Side-chain preferences of a minibinder against a DUF86 domain-containing protein

The starting design is a 94-residue helical minibinder against a DUF86 domain-containing protein from the Parcubacteria group. Its first, second and fifth helices, with nearby loops, lie across a mostly helical face of the target. All structures and outcomes here are computed rather than measured, and real binding may differ.

Target: MNRSNGMSHEFIEKKLEQVRVLLGELDTLLKKPFDAFEKEFVTVRAAERNFQLIVDLASDCNTHILMELGHKTPDSYRQSFIELEKVGVLPRELTRILAESARLRNILVHEYDFEEDYKKFYDSAKEFSPAYRAYIRVLGAFLEKEQEI

Starting design: DVFARIAAEPITYEQLVKLIDTIFMVENGYSEEAYKQIAKDLKDPEKVEKYIKMYEAQLERLEKGTEPVESEDAAEGLKILVKLAIAAGKKYQQ

This is the structural model for those sequences.
């Protein structure tokens, strides 16, 4: 039976759609070769902002699911992915990739450090983007499973 | 390379079952029968090898764009899961 959790699934689905849009924008910004990417300050900042938002929205989804399953709020964005694996929503291998992306997000938040490594960000974001597309599909399938039960 | 580092780590039987079941669920929806069959199959080393070869063939189709998928987004997400299953399966066989 579809209960008030239908509102919770709608909340998660809306956030996942926002993640999908941001991933599309991020991928577009990263299509340039690195030497062109790093010369365009606006492009670098937009990519970093999109990446930060992706991680934040995913963490919100993770926390929401964990609370509906009766678990405590995770201590960090990274832990939110690990806790989803523990309860059987995410497989380990995907979880480890997504948890690494949360570490990068934390590094980016410290904007007073003007000596950013744009190459490291560019390479990492290109690796993490497909993992977030897998994340969207896995959560989508999890939500469909919950509706059938 | 984050993928290479993760692929080098040991994996348990239960973790491999969960990964392969996740791929099935993403493609076909949840099925307890499929879960039970996957769990049974992965106890047999010859069947683990068959799953790896199946995923290698699927990855080739995804990379060529000949796998019927809903969208480019769906294909990209599926590619990463399939790559993880190949690497995990091979590590599990060690």

Binder helix 1 rests against target Ile97 and Glu127, helix 2 runs from the target loop around Pro91 to Val138 and Ala141, and helix 5 covers target Leu94 and the stretch from Pro130 to Val138. Each variant is made from the best binder so far, called the template, and compared with it.

Val2→Met lengthens a helix 1 side chain that touches target Ile97 and Phe128, while its backbone hydrogen-bonds to target Glu127. The variant is predicted to perform on par with the template, and Val2 stays. Methionine lies against target Glu100, Glu127 and Phe128, apparently an even trade for the Ile97 contact and the hydrogen bond.

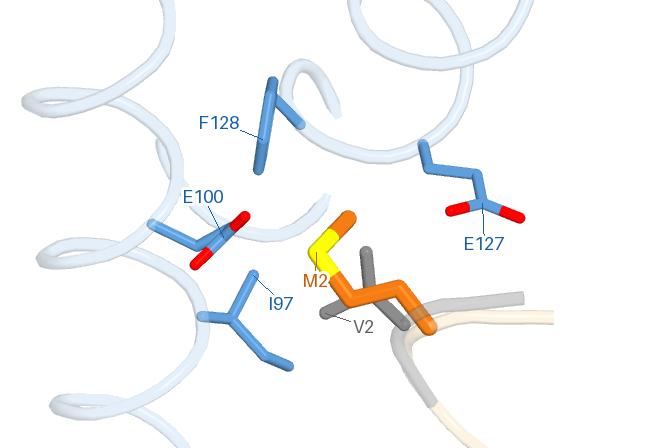
Val2→Met beside target Ile97, Glu100, Glu127 and Phe128, with the old side chain gray, the new one orange and target residues blue. In every panel, a dashed line is a polar contact in that particular model; the text counts only contacts that most of the models share.

Leu84→His alters a helix 5 residue nestled against target Glu93, Leu94 and Ile97. Interaction with the target is expected to be strongly disfavored. No reliable bound arrangement emerges, but a polar ring probably suits this largely hydrophobic patch poorly.

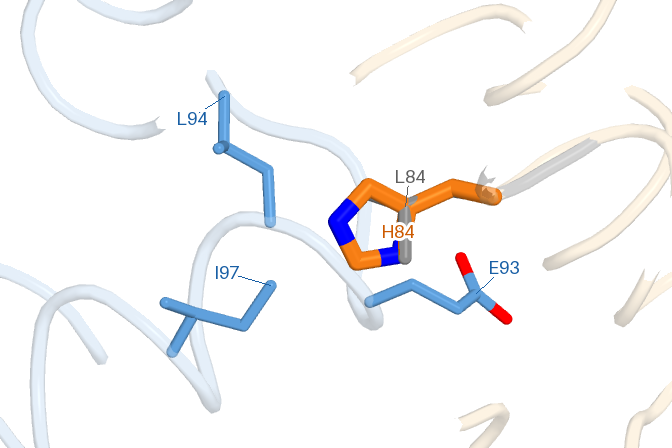
Leu84→His laid onto the template's pose, near target Glu93, Leu94 and Ile97.

Ile80→Val trims a helix 5 residue that touches target Pro130. With valine in the binder, predicted affinity rises, and this variant becomes the template. Val80 meets target Ala131 and Ala134 as well as Pro130, while binder Val2 and Phe3 gain contacts with target Glu127. The smaller side chain may let the helices settle closer together.

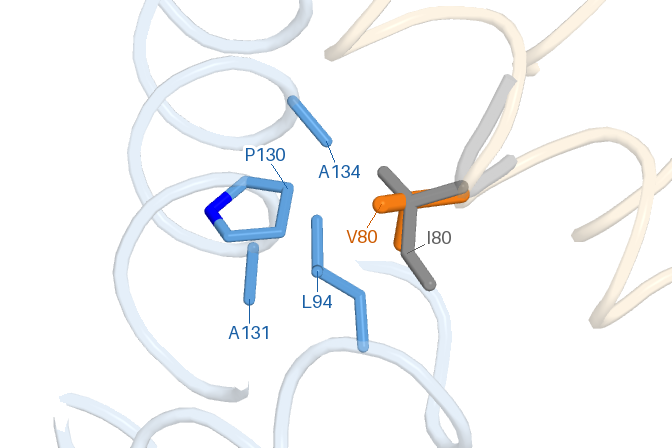
Ile80→Val with target Leu94, Pro130, Ala131 and Ala134.

Thr22→Trp places a large ring in helix 2, where threonine sits between target Pro91 and Val138. Taken on its own, it appears to disfavor modelled binding heavily. Tryptophan adds contacts with target Val89 and Leu90, but binder Lys18 loses its hold on target Gly88 and Pro91. The ring probably crowds its neighbor off the loop.

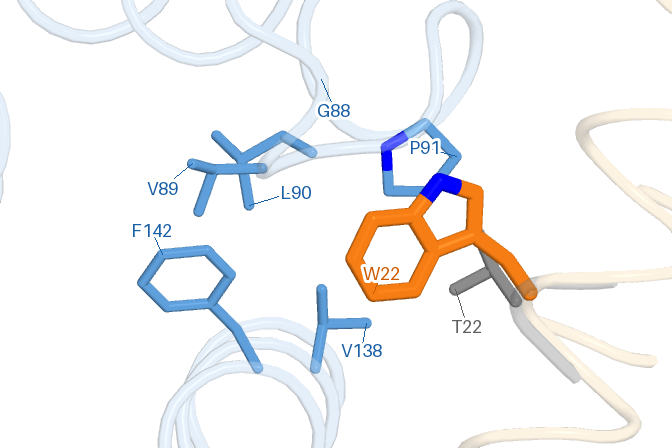
Thr22→Trp with target Gly88 to Pro91, Val138 and Phe142.

Gln15→Glu adds a negative charge to a helix 2 residue lying against target Arg92. This variant is predicted to bind about the same, so Gln15 stays. Glutamate forms a salt bridge with Arg92 but also comes near target Glu85, and the attraction and repulsion may cancel.

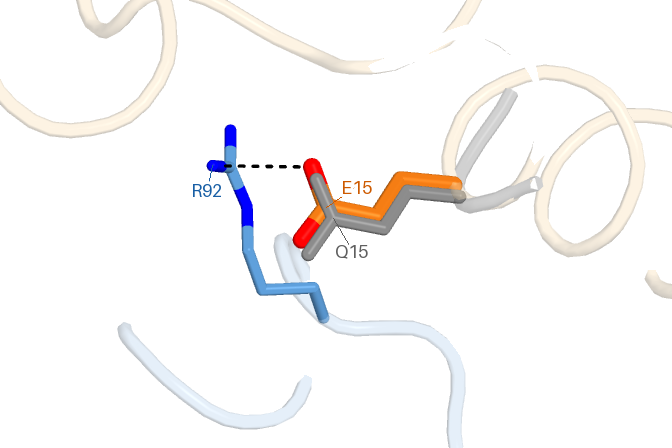
Gln15→Glu beside target Arg92.

Asp1→Lys reverses the charge of the binder's first residue, which lies near the similarly charged target Glu127. The variant's computed performance matches the template's, and it is not kept. Lys1 makes a backbone hydrogen bond to Glu127, but side-chain charge seems to matter little at this chain end.

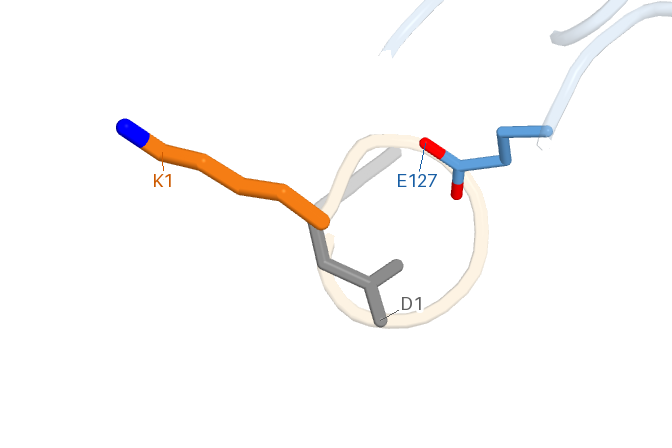
Asp1→Lys beside target Glu127.

Tyr30→Ile and Glu76→Phe come together, changing a loop residue that touches target Lys145 and a helix 5 residue that touches target Arg133. Interaction is expected to be disfavored. Both new side chains keep those partners, while binder Val80 loses target Ala131. Helix 5 may sit less snugly, though neither substitution can be singled out.

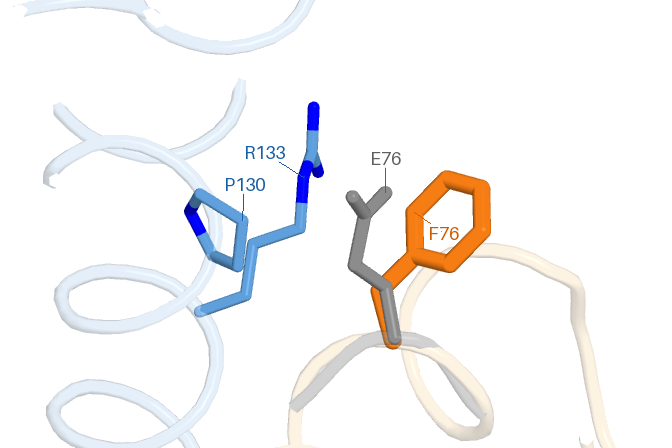
Glu76→Phe with target Pro130 and Arg133.

Ile6→Met is paired with Lys18→His. Ile6 in helix 1 touches target Glu93, Arg96 and Ile97, while Lys18 in helix 2 rests on target Gly88 and Pro91 and hydrogen-bonds to the Gly88 backbone. With both in place, predicted affinity holds, and the template is unchanged. His18 reproduces the lysine's contacts, which may explain the tolerance, although Met6 loses Glu93 and binder Val2 loses target Glu127 and Phe128.

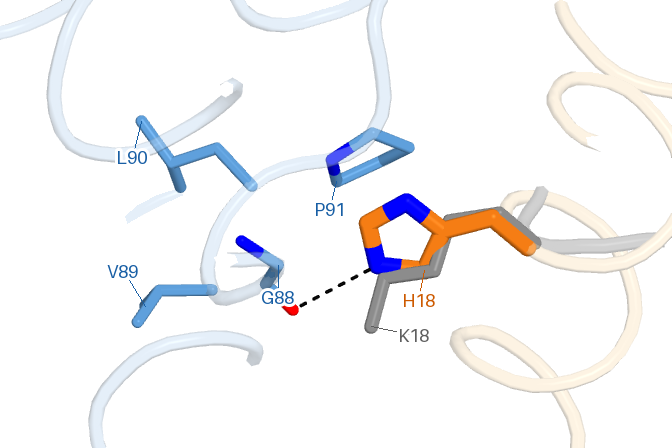
Lys18→His against the target loop from Gly88 to Pro91.

Arg5→His and Leu81→Ser change a helix 1 residue salt-bridged to target Glu100 and a helix 5 residue seated on target Ala134 and Val138. Taken together, they appear to disfavor modelled binding greatly. His5 finds no lasting partner, and Ser81 only grazes Ala134. Binder Gln15 gains a hydrogen bond to target Arg92, while binder Phe3 loses one to target Glu127. The lost salt bridge, the lost hydrophobic packing or both could be responsible.

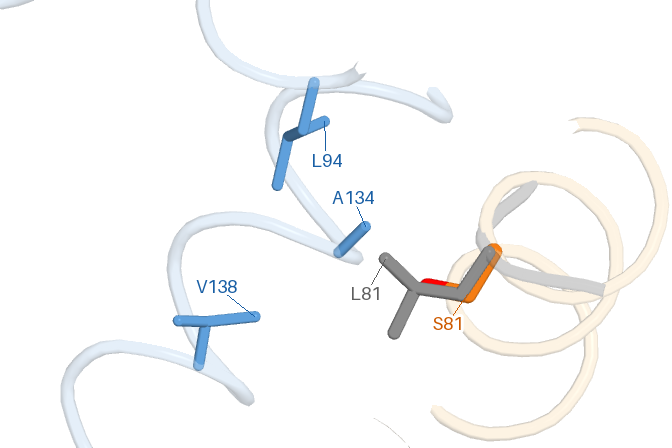
Leu81→Ser with target Leu94, Ala134 and Val138.

Tyr30→Glu and Glu76→Tyr replace the residues resting on target Lys145 and Arg133, respectively. This variant is predicted to bind far worse. Glu30 gains a salt bridge with Lys145 and Tyr76 still touches Arg133, so the contacts do not explain the drop.

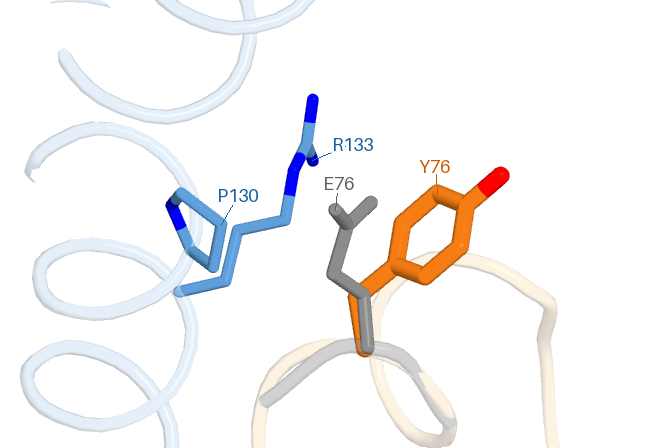
Glu76→Tyr with target Pro130 and Arg133.

Glu9→Tyr and Leu19→Arg alter a loop residue salt-bridged to target Arg96 and a helix 2 residue touching target Pro91 and Glu93. The variant is predicted to perform far worse than the template, and its placement on the target is uncertain. Removing an acid near target arginines and putting a charge into a packed site are both plausible causes.

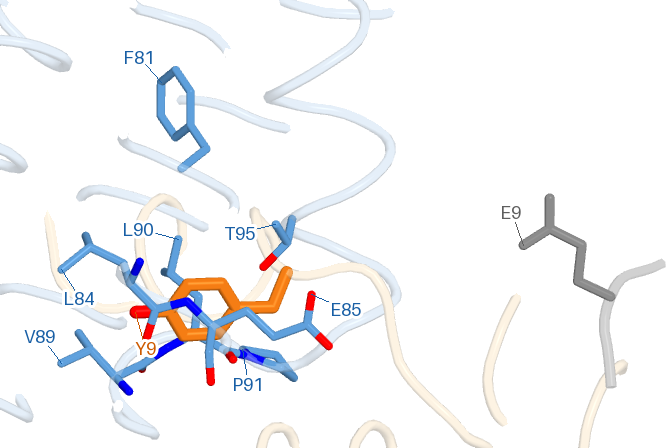
Glu9→Tyr laid onto the template's pose, with target Phe81, Leu84, Glu85, Val89 to Pro91 and Thr95.

Gly77→Pro fills a helix 5 position that only brushes target Pro130, Arg133 and Ala134. Interaction is expected to be disfavored. Proline presses on target Arg133, Ala134 and Arg137, but binder Asp73 loses its salt bridge to Arg133, and binder Ala74 and Val80 lose packing. Proline lacks the backbone hydrogen that a helix uses, so it probably distorts this stretch or pushes it away.

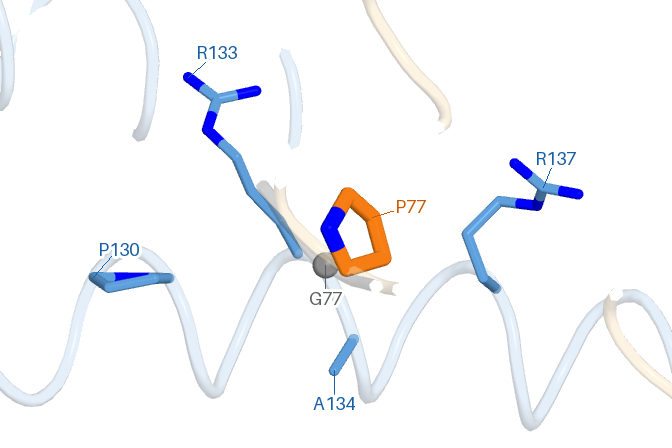
Gly77→Pro with target Pro130, Arg133, Ala134 and Arg137.

Asp1→Asn removes the negative charge near target Glu127. With asparagine in the binder, predicted affinity holds, and the template stays. Asn1 hardly reaches Glu127, and as with lysine, relieving the repulsion seems insufficient to help.

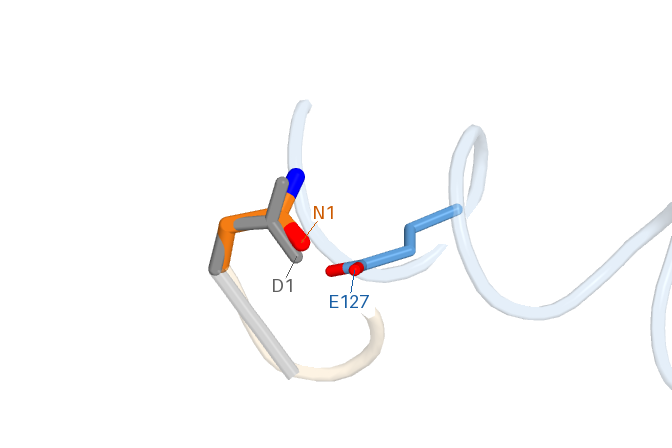
Asp1→Asn beside target Glu127.

Val26→Glu puts an acid in helix 2, where valine lies against target Arg137 and Val138. On its own, it appears to disfavor modelled binding sharply. Glu26 forms a salt bridge with Arg137 but leaves Val138, and binder Ala74 loses contact with Arg137. The ion pair probably cannot repay the lost nonpolar packing.

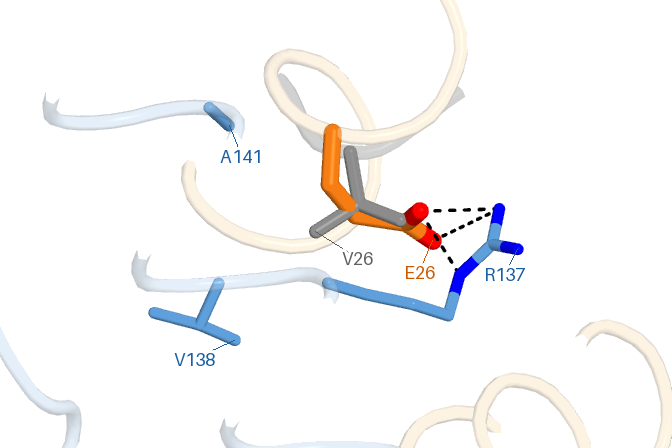
Val26→Glu with target Arg137, Val138 and Ala141.

Asp73→Trp replaces a helix 5 residue that touches target Arg133 and forms a salt bridge with it. This variant is predicted to bind worse. Tryptophan spreads over target Arg20, Leu23, Arg133 and Ile136, but the salt bridge disappears, as does the one from binder Glu70 to target Arg137. Charge pairing seems worth more here than added surface.

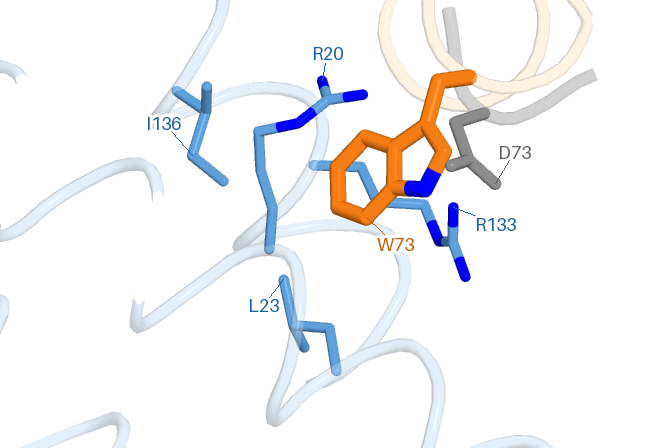
Asp73→Trp with target Arg20, Leu23, Arg133 and Ile136.

Asp1→Ser and Ile6→Val change the acid near target Glu127 and the helix 1 residue touching target Glu93, Arg96 and Ile97. The variant is predicted to perform better than the template, and both substitutions are carried forward. Ser1 hydrogen-bonds to Glu127 and Val6 keeps isoleucine's partners, although binder Val2 loses its packing against Glu127. The gain may come from the new bond, a closer fit of the smaller valine, or both.

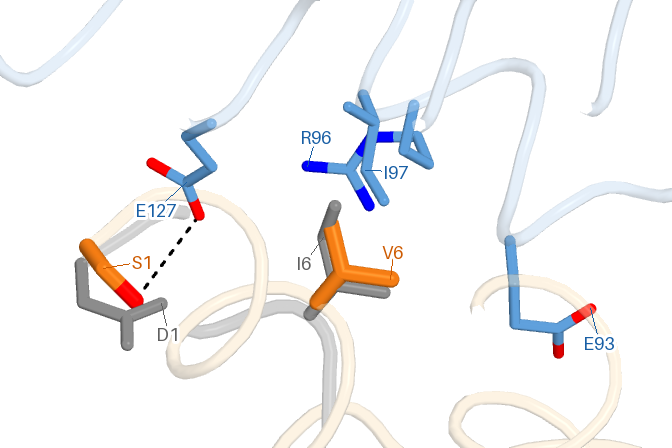
Asp1→Ser and Ile6→Val with target Glu93, Arg96, Ile97 and Glu127.

Gln15→Glu is next combined with Glu60→Lys. Gln15 touches target Arg92, whereas Glu60 in helix 4 has no regular target partner. Interaction is expected to be strongly disfavored. The binder adopts a different pose, with Glu15 touching target Arg133 and salt-bridged to target Arg137, and binder Phe3 and Pro10 lose backbone hydrogen bonds to the target. Gln15→Glu alone is neutral on the earlier template, so the cause may be Lys60, the pairing or the changed template.

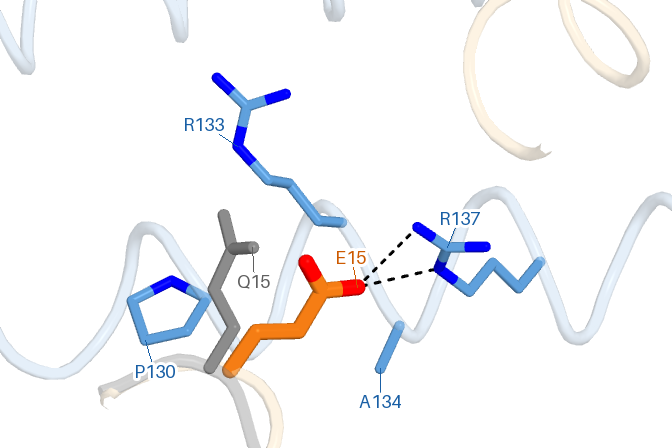
Gln15→Glu with the template laid onto the variant's pose, near target Pro130, Arg133, Ala134 and Arg137.

Glu76→Tyr, now alone, replaces the helix 5 acid resting on target Arg133. With tyrosine in the binder, predicted affinity falls steeply, and no dependable pose is found. This suggests that position 76 contributes to the losses in both variants that also change Tyr30. An aromatic ring may fit beside Arg133 less well than a flexible, oppositely charged side chain.

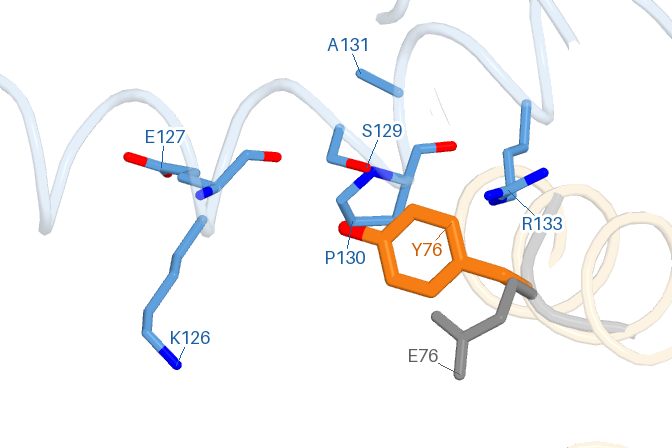
Glu76→Tyr laid onto the template's pose, near target Lys126, Glu127, Pro130 and Arg133.

The best design overall carries Asp1→Ser, Ile6→Val and Ile80→Val. It is predicted to bind far better than the starting design, and its interface is modelled with confidence.

Final design: SVFARVAAEPITYEQLVKLIDTIFMVENGYSEEAYKQIAKDLKDPEKVEKYIKMYEAQLERLEKGTEPVESEDAAEGLKVLVKLAIAAGKKYQQ

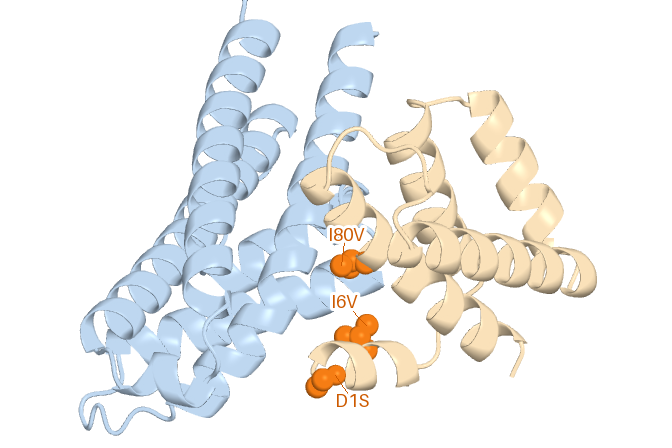
The final complex, with the target pale blue, the binder pale orange and the side chains that differ from the start as orange spheres.

The predictions favor a binder that meets the target's nonpolar patches with small to medium side chains: Val80 against target Pro130, Ala131 and Ala134, Leu84 against target Leu94 and Ile97, and Thr22 and Val26 against target Val138. Binder Val6, Leu19 and Leu81 fit this pattern, though their evidence comes only from paired substitutions. Acidic residues are favored at binder positions 73 and 76, beside target Arg133, and glycine is preferred to proline at 77.

Binder positions 1, 2, 15 and 18 appear more tolerant, with a hydrogen-bonding serine at position 1 in the best design and glutamate at 15 tolerated only as a lone change. The predictions argue against large rings at binder positions 22, 73 and 76, and against polar or charged replacements for the hydrophobic anchors, even when they bring extra contacts or a new salt bridge.